# Fitting a minibinder to a MarR-family regulator

A tryptophan sits on one helix of our target, offering its broad aromatic ring to a passing protein. The target is a MarR-family DNA-binding transcriptional regulator from Actinomycetes, possibly just one domain of it.

Target sequence: MGTDDHARLAADTWRVMFDLLIRSRPERDAVLAHLGLTANEYKALHSLNAEDGRTMKELAAEWQCDASTATWTVDRLQRLDLAERRVHPTDRRARLVVLTPQGARMRAELIRAMYAPPAEVLALDDAQLRALSAAVSPLRHDRHMDSGTVTA

Starting minibinder, 88 residues: MEPVDELIEFYRALTPEQRERFFAELKAEGGDAGEYLKNRLRAVAEKGEREGLSEEEVKEEARRLLRQFYNMGMGPEIEDVRYKLLRE

Computed backbone of the complex, before any changes:
């Protein structure tokens, strides 16, 4: 296969996936409306987990916002009883933001519903799904790629 | 041409009454985030007056602030409110 044919195939494959994501957006919007969450609350909730705390500095960096906005966002999640601050185990001046039990349940439901496969994907047969899964597996983003310099 | 730039031009053309409605609708769409954005924009304007900033300098500070709200996922709610008011 020539280089030009390879690039064309890659672009066509990408277009199929991108168009599928675009067509499914109304379903994702409906999930947020059903759960009574705004997009801001979803993005913030998605960034947290129940086991590992996040510092305000880490959250502000991930959200690409200033400290004021990060604090305000966490305060909102606290008022909704979805997140809380805990004392940092090794620095009493610092706080870690963690999910409450209610926040963890809400986040789990949100992830389940937002990543539900569209009907077109479910309609593929087992052989097609296995082939597709194998083909896209190399594209999987490791949990965080910001640590690539730590272990080499 | 970018959504944040279009929002700034839209917002600057609003009357005080239309701005109040904009934030009331944004609160309905995004909860207290609309009130927070209103307070932050007011602070930008007040800083501009206090420090003698030019109109362009104030606009640029507002742009940086609004980009944060778009980064936080509020772009769709903001655009929905803008289009709602444009259709009046």
């Amino acid at each position: 296969m020539g280089t030009d044919d390879h690039a064309r195939l890659a672009a066509d494959t990408w277009r199929v996936m991108f168009d599928l994501l675009i067509r499914s957006r109304p379903e994702r919007d409906a999930v947020l409306a059903h759960l009574g969450l705004t997009a801001n609350e979803y993005k913030a909730l998605h960034s947290l987990n129940a086991e590992d705390g996040r510092t305000m500095k880490e959250l502000a960096a991930e959200w690409q916002c200033d400290a004021s906005t990060a604090t305000w966002t966490v305060d909102r999640l606290q008022r909704l009883d979805l997140a809380e601050r805990r004392v940092h185990p090794t620095d009493r001046r610092a706080r870690l933001v963690v999910l409450t039990p209610q926040g963890a349940r809400m986040r789990a439901e949100l992830i389940r519903a937002m990543y539900a496969p569209p009907a077109e994907v479910l309609a593929l047969d087992d052989a097609q799904l296995r082939a597709l899964s194998a083909a896209v597996s190399p594209l999987r983003h490791d949990r965080h790629m910001d640590s690539g310099t730590v272990t080499a | 041409m970018e959504p944040v730039d279009e929002l700034i031009e839209f917002y600057r053309a609003l009357t005080p009454e239309q701005r109040e409605r904009f934030f009331a609708e944004l609160k309905a769409e995004g909860g207290d985030a609309g009130e927070y954005l209103k307070n932050r924009l007011r602070a930008v304007a007040e800083k501009g007056e206090r420090e003698g900033l030019s109109e362009e300098e104030v606009k640029e500070e507002a742009r940086r602030l609004l980009r944060q709200f778009y980064n936080m996922g509020m772009g769709p709610e903001i655009e929905d409110v803008r289009y709602k008011l444009l259709r009046e």

Every structure and binding outcome here is computed, not measured. Each mutant of the binder is built on and compared with the reference, the best design so far.

## 1. Is this binder improved by p.Gly30Gln/p.Arg40Gln?

Prediction: It appears not; binding worsens.

Binder Arg40 forms a salt bridge with target Asp66 and a hydrogen bond to target Thr69. The shorter, neutral glutamine makes neither, while binder Gln30 only grazes the target. Losing the arginine's contacts is the likely cost.

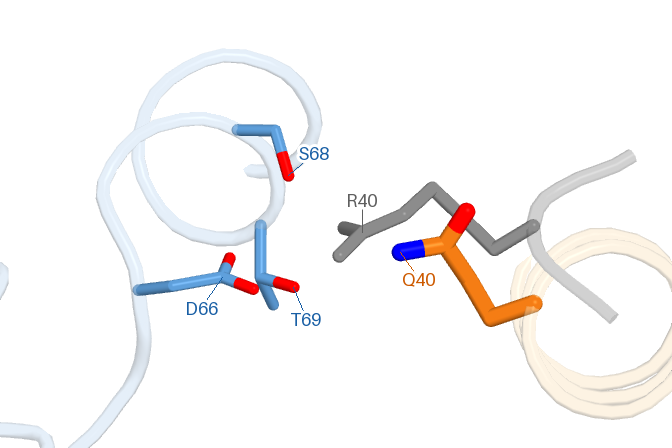
p.Arg40Gln, with the old side chain gray, the new one orange, and target Asp66, Ser68 and Thr69 blue. Only one of the repeated predictions is pictured each time, with dashes for its possible hydrogen bonds; the text goes by what most predictions agree on, which may be fewer bonds.

## 2. Does p.Gly31Glu/p.Phe69Gln weaken binding?

Prediction: Yes, severely.

No reliable complex emerges. Binder Gly31 sits in a loop without a steady target contact, and binder Phe69 only brushes target Thr69, so contacts don't explain this. The binder's own fold may need the flexible glycine or the hydrophobic ring.

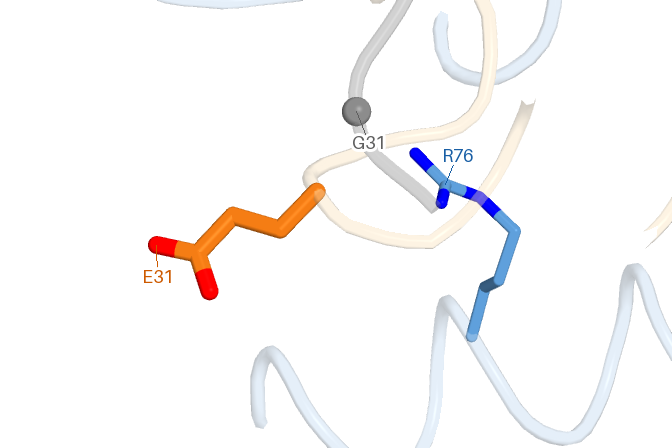
p.Gly31Glu near target Arg76, overlaid on the reference pose.

## 3. Good or bad for binding: p.Tyr36Phe/p.Gln68Ser/p.Glu77Val?

Prediction: Good.

Binder positions 36 and 77 give up hydrogen bonds to the target backbone, but the smaller Ser68 keeps its hold on target Cys65 and the Asp66 backbone. Binder Met72 gains packing against target Asn40 and Lys43, suggesting a closer fit, though no single mutation can be credited. This becomes the reference.

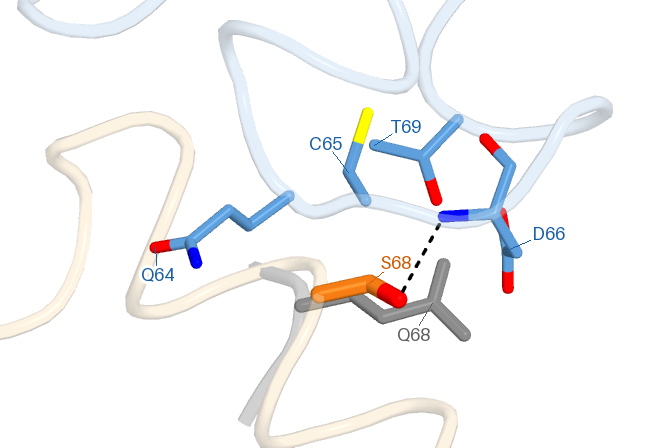
p.Gln68Ser beside target Gln64, Cys65, Asp66 and Thr69.

## 4. Is p.Phe36His/p.Pro76Asp deleterious to binding?

Prediction: Yes, deleterious.

Binder His36 still meets target Trp72 but loses the packing on Thr69. Binder Asp76 gains a salt bridge to target Arg25, apparently too little to compensate for a smaller, more polar ring or the missing proline.

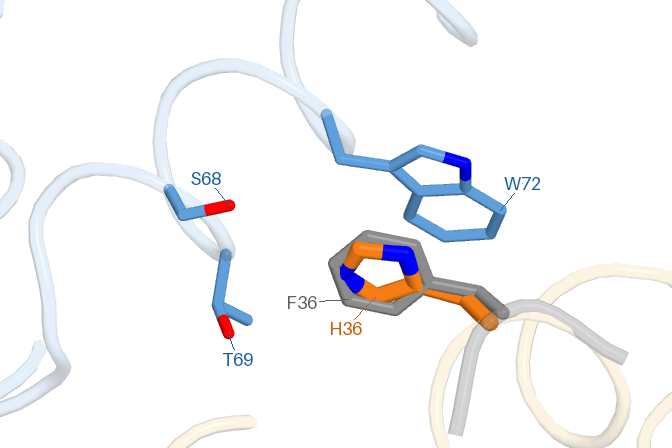
p.Phe36His beside target Ser68, Thr69 and Trp72.

## 5. Is the binder improved by p.Arg64Lys/p.Leu65Val?

Prediction: It appears so.

Both new residues merely skim target Asp66. Nearby, binder Arg40 recovers the hydrogen bond to target Thr69 lost in mutant 3, and binder Ser68 adds one to target Asp66. Smaller side chains may let these neighbors settle in. The reference takes on both mutations.

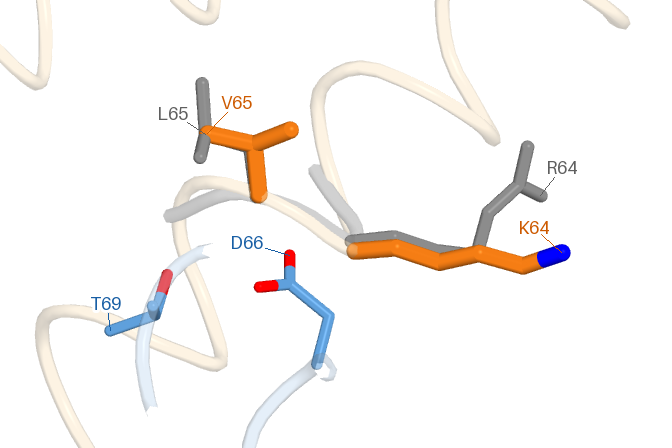
p.Arg64Lys/p.Leu65Val near target Asp66 and Thr69.

## 6. Does p.Phe36Ser/p.Arg40Asp weaken binding?

Prediction: Yes, drastically.

The binder finds no convincing position. Serine probably cannot replace a ring that covers target Ser68, Thr69 and Trp72, and aspartate would face target Asp66 with a like charge.

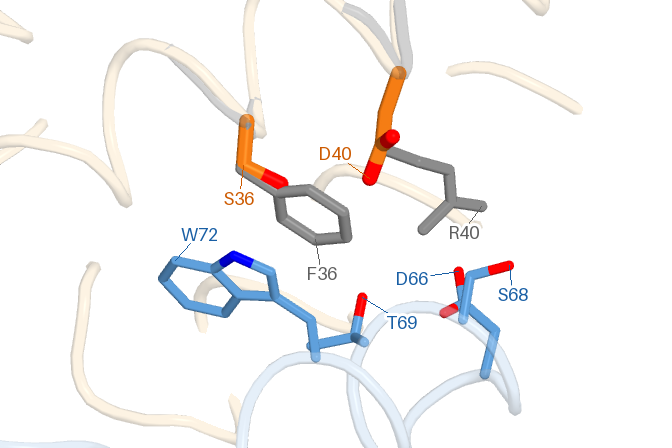
p.Phe36Ser/p.Arg40Asp overlaid on the reference pose, with target Asp66, Ser68, Thr69 and Trp72.

## 7. Good or bad for binding: p.Arg40Thr/p.Gly73Phe/p.Met74Leu?

Prediction: Very bad.

The placement becomes uncertain, with several possible causes. Threonine cannot form the salt bridge to target Asp66, phenylalanine may crowd the binder loop beside target Ala39, and leucine replaces a methionine resting on target Asn40.

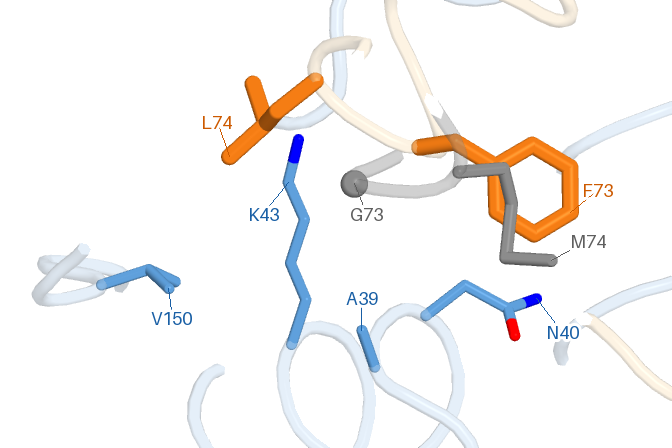
p.Gly73Phe/p.Met74Leu with target Ala39, Asn40, Lys43 and Val150.

## 8. Is p.Ala33Phe/p.Met72Glu deleterious to binding?

Prediction: Yes, highly deleterious.

No dependable pose remains. In the reference, binder Met72 nestles among target Asn40, Lys43, Trp63, Cys65 and Thr73, where burying a charge is probably costly. Phenylalanine may also be too large for binder Ala33's place against target Trp72.

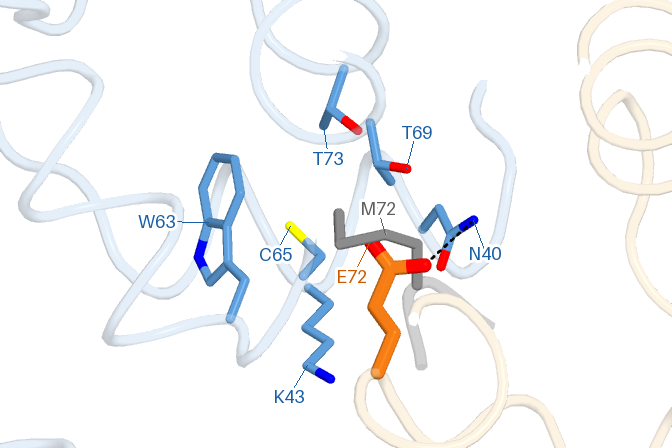
p.Met72Glu among target Asn40, Lys43, Trp63, Cys65, Thr69 and Thr73.

## 9. Does p.Ala33Met/p.Arg40Asn improve the binder?

Prediction: It appears not; binding is much worse.

The complex cannot be modelled with confidence. Methionine adds bulk beside target Trp72, while asparagine lacks the reach and charge that suit target Asp66. Either could be responsible.

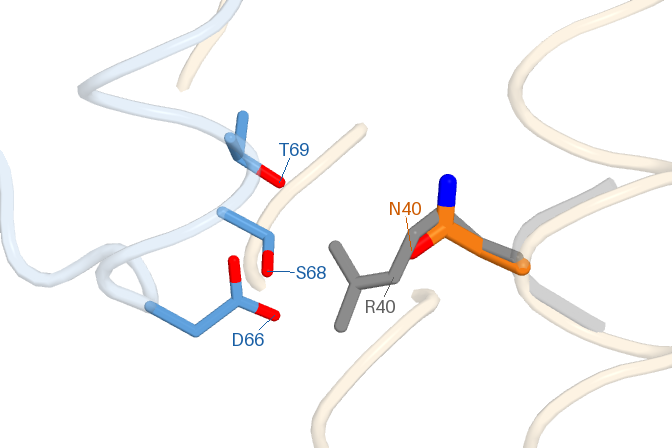
p.Arg40Asn overlaid on the reference pose, near target Asp66, Ser68 and Thr69.

## 10. Does p.Gly30Leu/p.Phe36Tyr weaken binding?

Prediction: No, it strengthens it.

Back at binder position 36, tyrosine keeps a ring on target Trp72 and adds a hydrogen bond to the backbone of target Ser68. Binder Leu30 lightly touches target Thr38 and may steady its own helix better than glycine. Both mutations are carried forward.

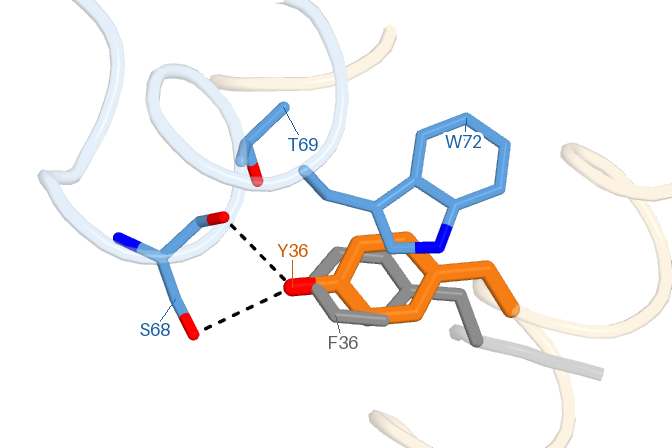
p.Phe36Tyr beside target Ser68, Thr69 and Trp72.

## 11. Good or bad for binding: p.Asp32Glu/p.Tyr36Phe/p.Ala62Arg?

Prediction: Neither good nor bad.

Binder Glu32 keeps aspartate's salt bridge to target Arg76 and also reaches Arg79. Binder Phe36 loses tyrosine's hydrogen bond, and Arg62 makes no lasting target contact. Gain and loss may roughly cancel, and the reference stays.

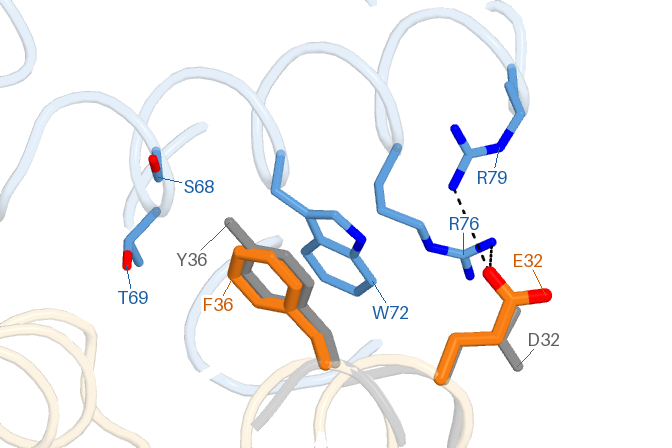
p.Asp32Glu/p.Tyr36Phe with target Ser68, Thr69, Trp72, Arg76 and Arg79.

## 12. Is p.Gly34Leu/p.Val77Pro deleterious to binding?

Prediction: Yes, strongly so.

Neither position has much contact with the target, before or after. Yet binder Met72 lets go of target Asn40, and binder Asp32 leaves target Trp72, even as binder Tyr36 gains contacts with target Thr69. Added bulk or a proline within a helix may distort the binding face.

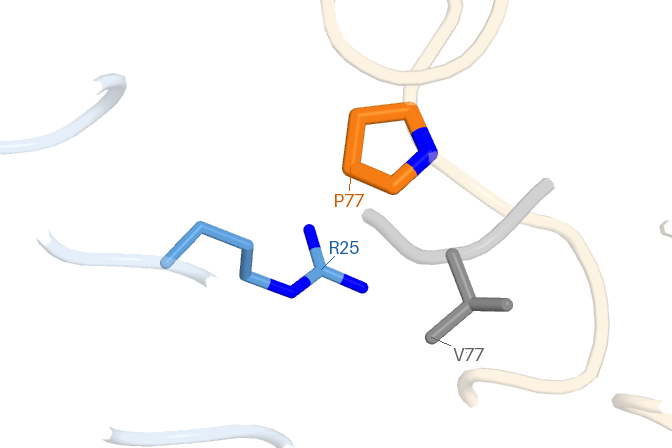
p.Val77Pro near target Arg25, with the old binder overlaid on the new pose.

## 13. Is the binder improved by p.Ala33Val/p.Lys64Leu/p.Val77Leu?

Prediction: Apparently not; binding weakens.

Binder Val33 still rests on target Trp72, binder Leu64 loses a faint contact with target Asp66, and binder Leu77 stays peripheral. These small changes offer no clear explanation.

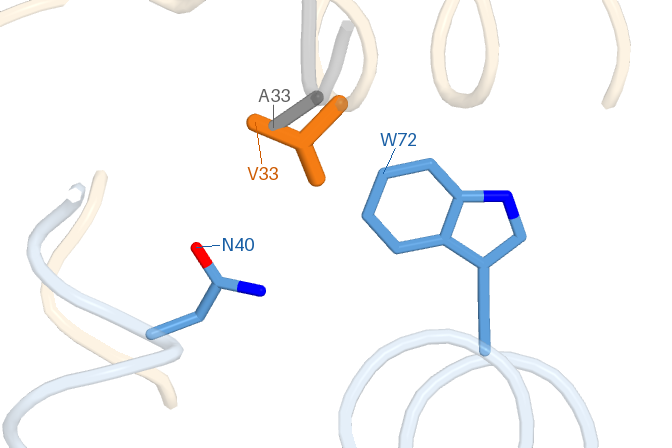
p.Ala33Val beside target Asn40 and Trp72.

## 14. Does p.Asp32Leu/p.Ala33Phe/p.Tyr36Thr weaken binding?

Prediction: Yes, greatly.

All three original binder residues lie against target Trp72, and replacing them leaves no trustworthy pose. Plausibly the patch cannot absorb extra bulk while losing both its aromatic ring and its salt bridge to target Arg76.

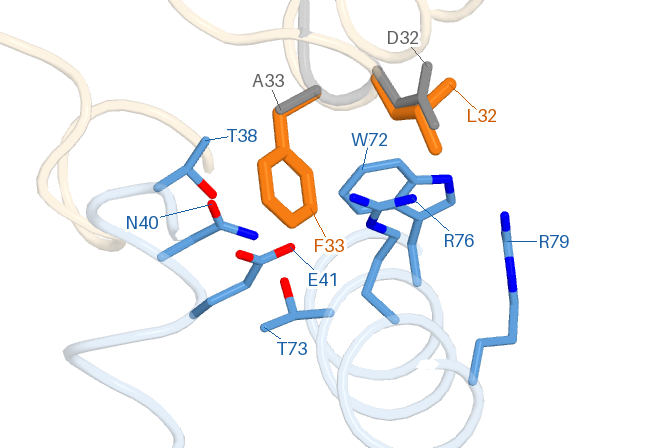
p.Asp32Leu/p.Ala33Phe overlaid on the reference pose, with target residues including Asn40, Trp72 and Arg76.

## 15. Good or bad for binding: p.Ala33Arg/p.Arg40Ile?

Prediction: Bad, by a wide margin.

Again the binder has no clear placement. A long, charged arginine likely fits poorly where alanine meets target Trp72, and isoleucine cannot supply the polar bonds to target Asp66 and Thr69.

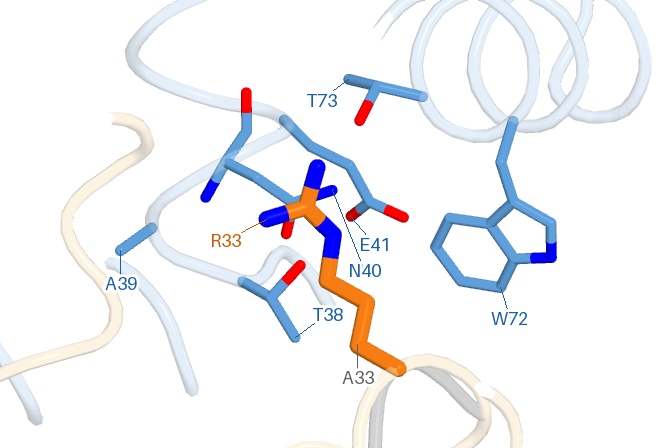
p.Ala33Arg overlaid on the reference pose, with target residues including Asn40, Glu41 and Trp72.

## 16. Is p.Tyr36Phe/p.Asn71Arg/p.Val77Phe deleterious to binding?

Prediction: No, it is about neutral.

Binder Arg71 preserves asparagine's contacts with target Lys43 and Gln64. Binder Phe77 gains packing on target Asp29 and Ala39, perhaps offsetting the hydrogen bond lost at binder position 36. The reference is unchanged.

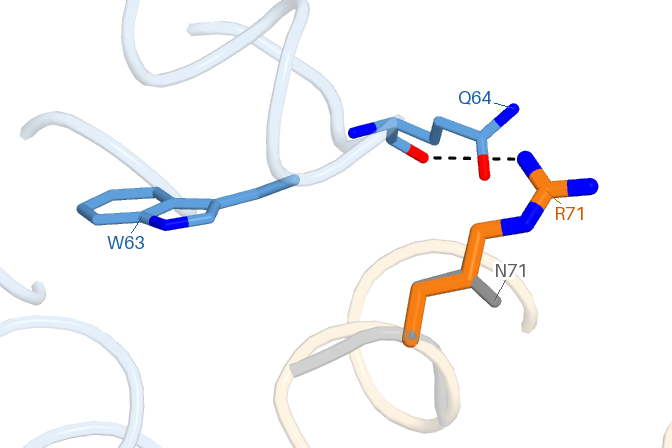
p.Asn71Arg beside target Trp63 and Gln64.

## 17. Does p.Arg40Lys/p.Phe69Trp/p.Asp80Leu improve the binder?

Prediction: It appears not; binding falls sharply.

Despite keeping the charge, binder Lys40 bonds to target Ser68 instead of Asp66 and Thr69. Binder Leu80 loses aspartate's salt bridge to target Arg25, Trp69 adds no contact, and Met72 loosens its grip. The missing salt bridges are plausible culprits.

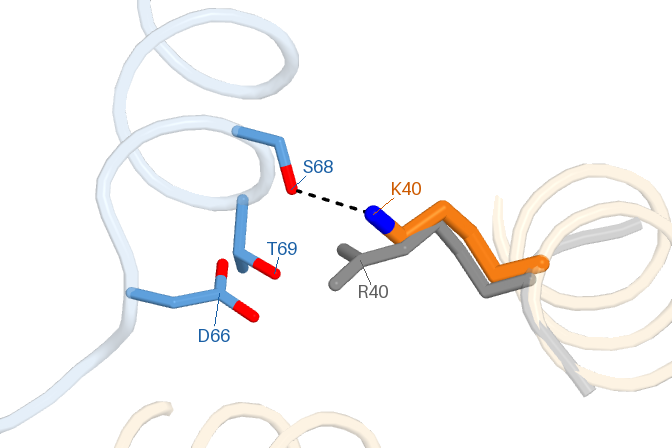
p.Arg40Lys near target Asp66, Ser68 and Thr69.

## 18. Does p.Asn71Arg/p.Asp80Tyr weaken binding?

Prediction: Yes, by a lot.

Binder Arg71 again keeps the old contacts, whereas Tyr80 loses the salt bridge to target Arg25. Since mutant 16 tolerates the same arginine, suspicion falls on replacing binder Asp80.

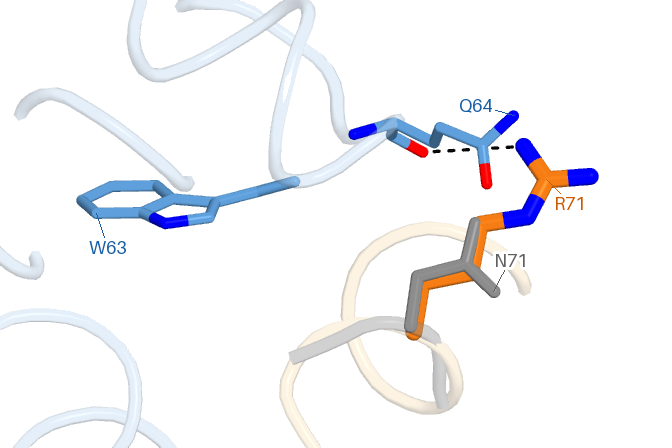
p.Asn71Arg with target Trp63 and Gln64.

## 19. Good or bad for binding: p.Asn71Phe/p.Gly73Asp?

Prediction: Very bad.

No well-defined complex forms in the model. Phenylalanine's side chain cannot hydrogen-bond to the backbone of target Gln64, and the binder loop beside target Ala39 may need glycine's small size or flexibility, which would also fit mutant 7.

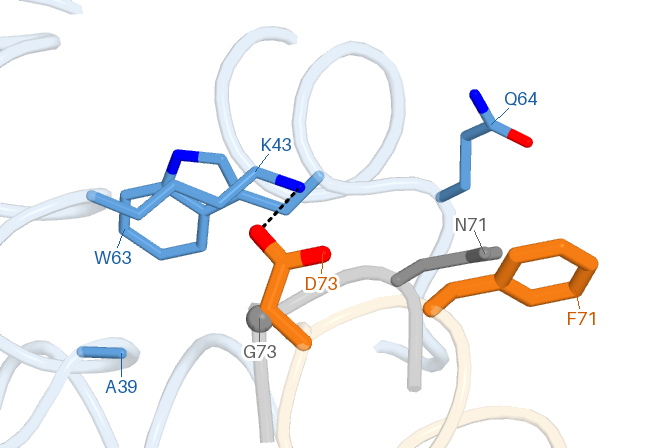
p.Asn71Phe/p.Gly73Asp with target Ala39, Lys43, Trp63 and Gln64.

## What this target wants

The best design is mutant 10, predicted to bind far better than the start. Its net mutations are p.Gly30Leu/p.Arg64Lys/p.Leu65Val/p.Gln68Ser/p.Glu77Val.

Final sequence: MEPVDELIEFYRALTPEQRERFFAELKAELGDAGEYLKNRLRAVAEKGEREGLSEEEVKEEARKVLRSFYNMGMGPVIEDVRYKLLRE

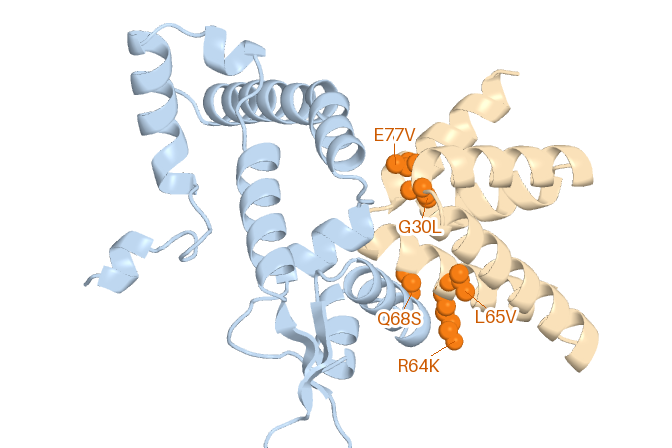
The final complex, with the target pale blue, the binder pale orange, and side chains that differ from the start as orange spheres.

Because mutations always come in groups, each position's preference is an inference. Around target Trp72, the predictions favor a binder with a small Ala33, tyrosine or phenylalanine at 36, and an acid at 32 to pair with target Arg76. At the target's Gln64–Asp66 loop, they favor binder Arg40 for its salt bridge, a compact Ser68, and a hydrogen-bond donor such as asparagine or arginine at 71. Binder Met72 supplies flexible hydrophobic packing beside target Trp63, binder Met74 rests on target Asn40, and binder Asp80 pairs with target Arg25.

The predictions argue against replacing binder Arg40 or Asp80, enlarging Ala33, putting a small polar residue at 36 or charging position 72. They also suggest sparing the binder's Phe69 and its glycines at 31, 34 and 73, and avoiding proline at 77, since residues that hardly meet the target may still shape the surface that does.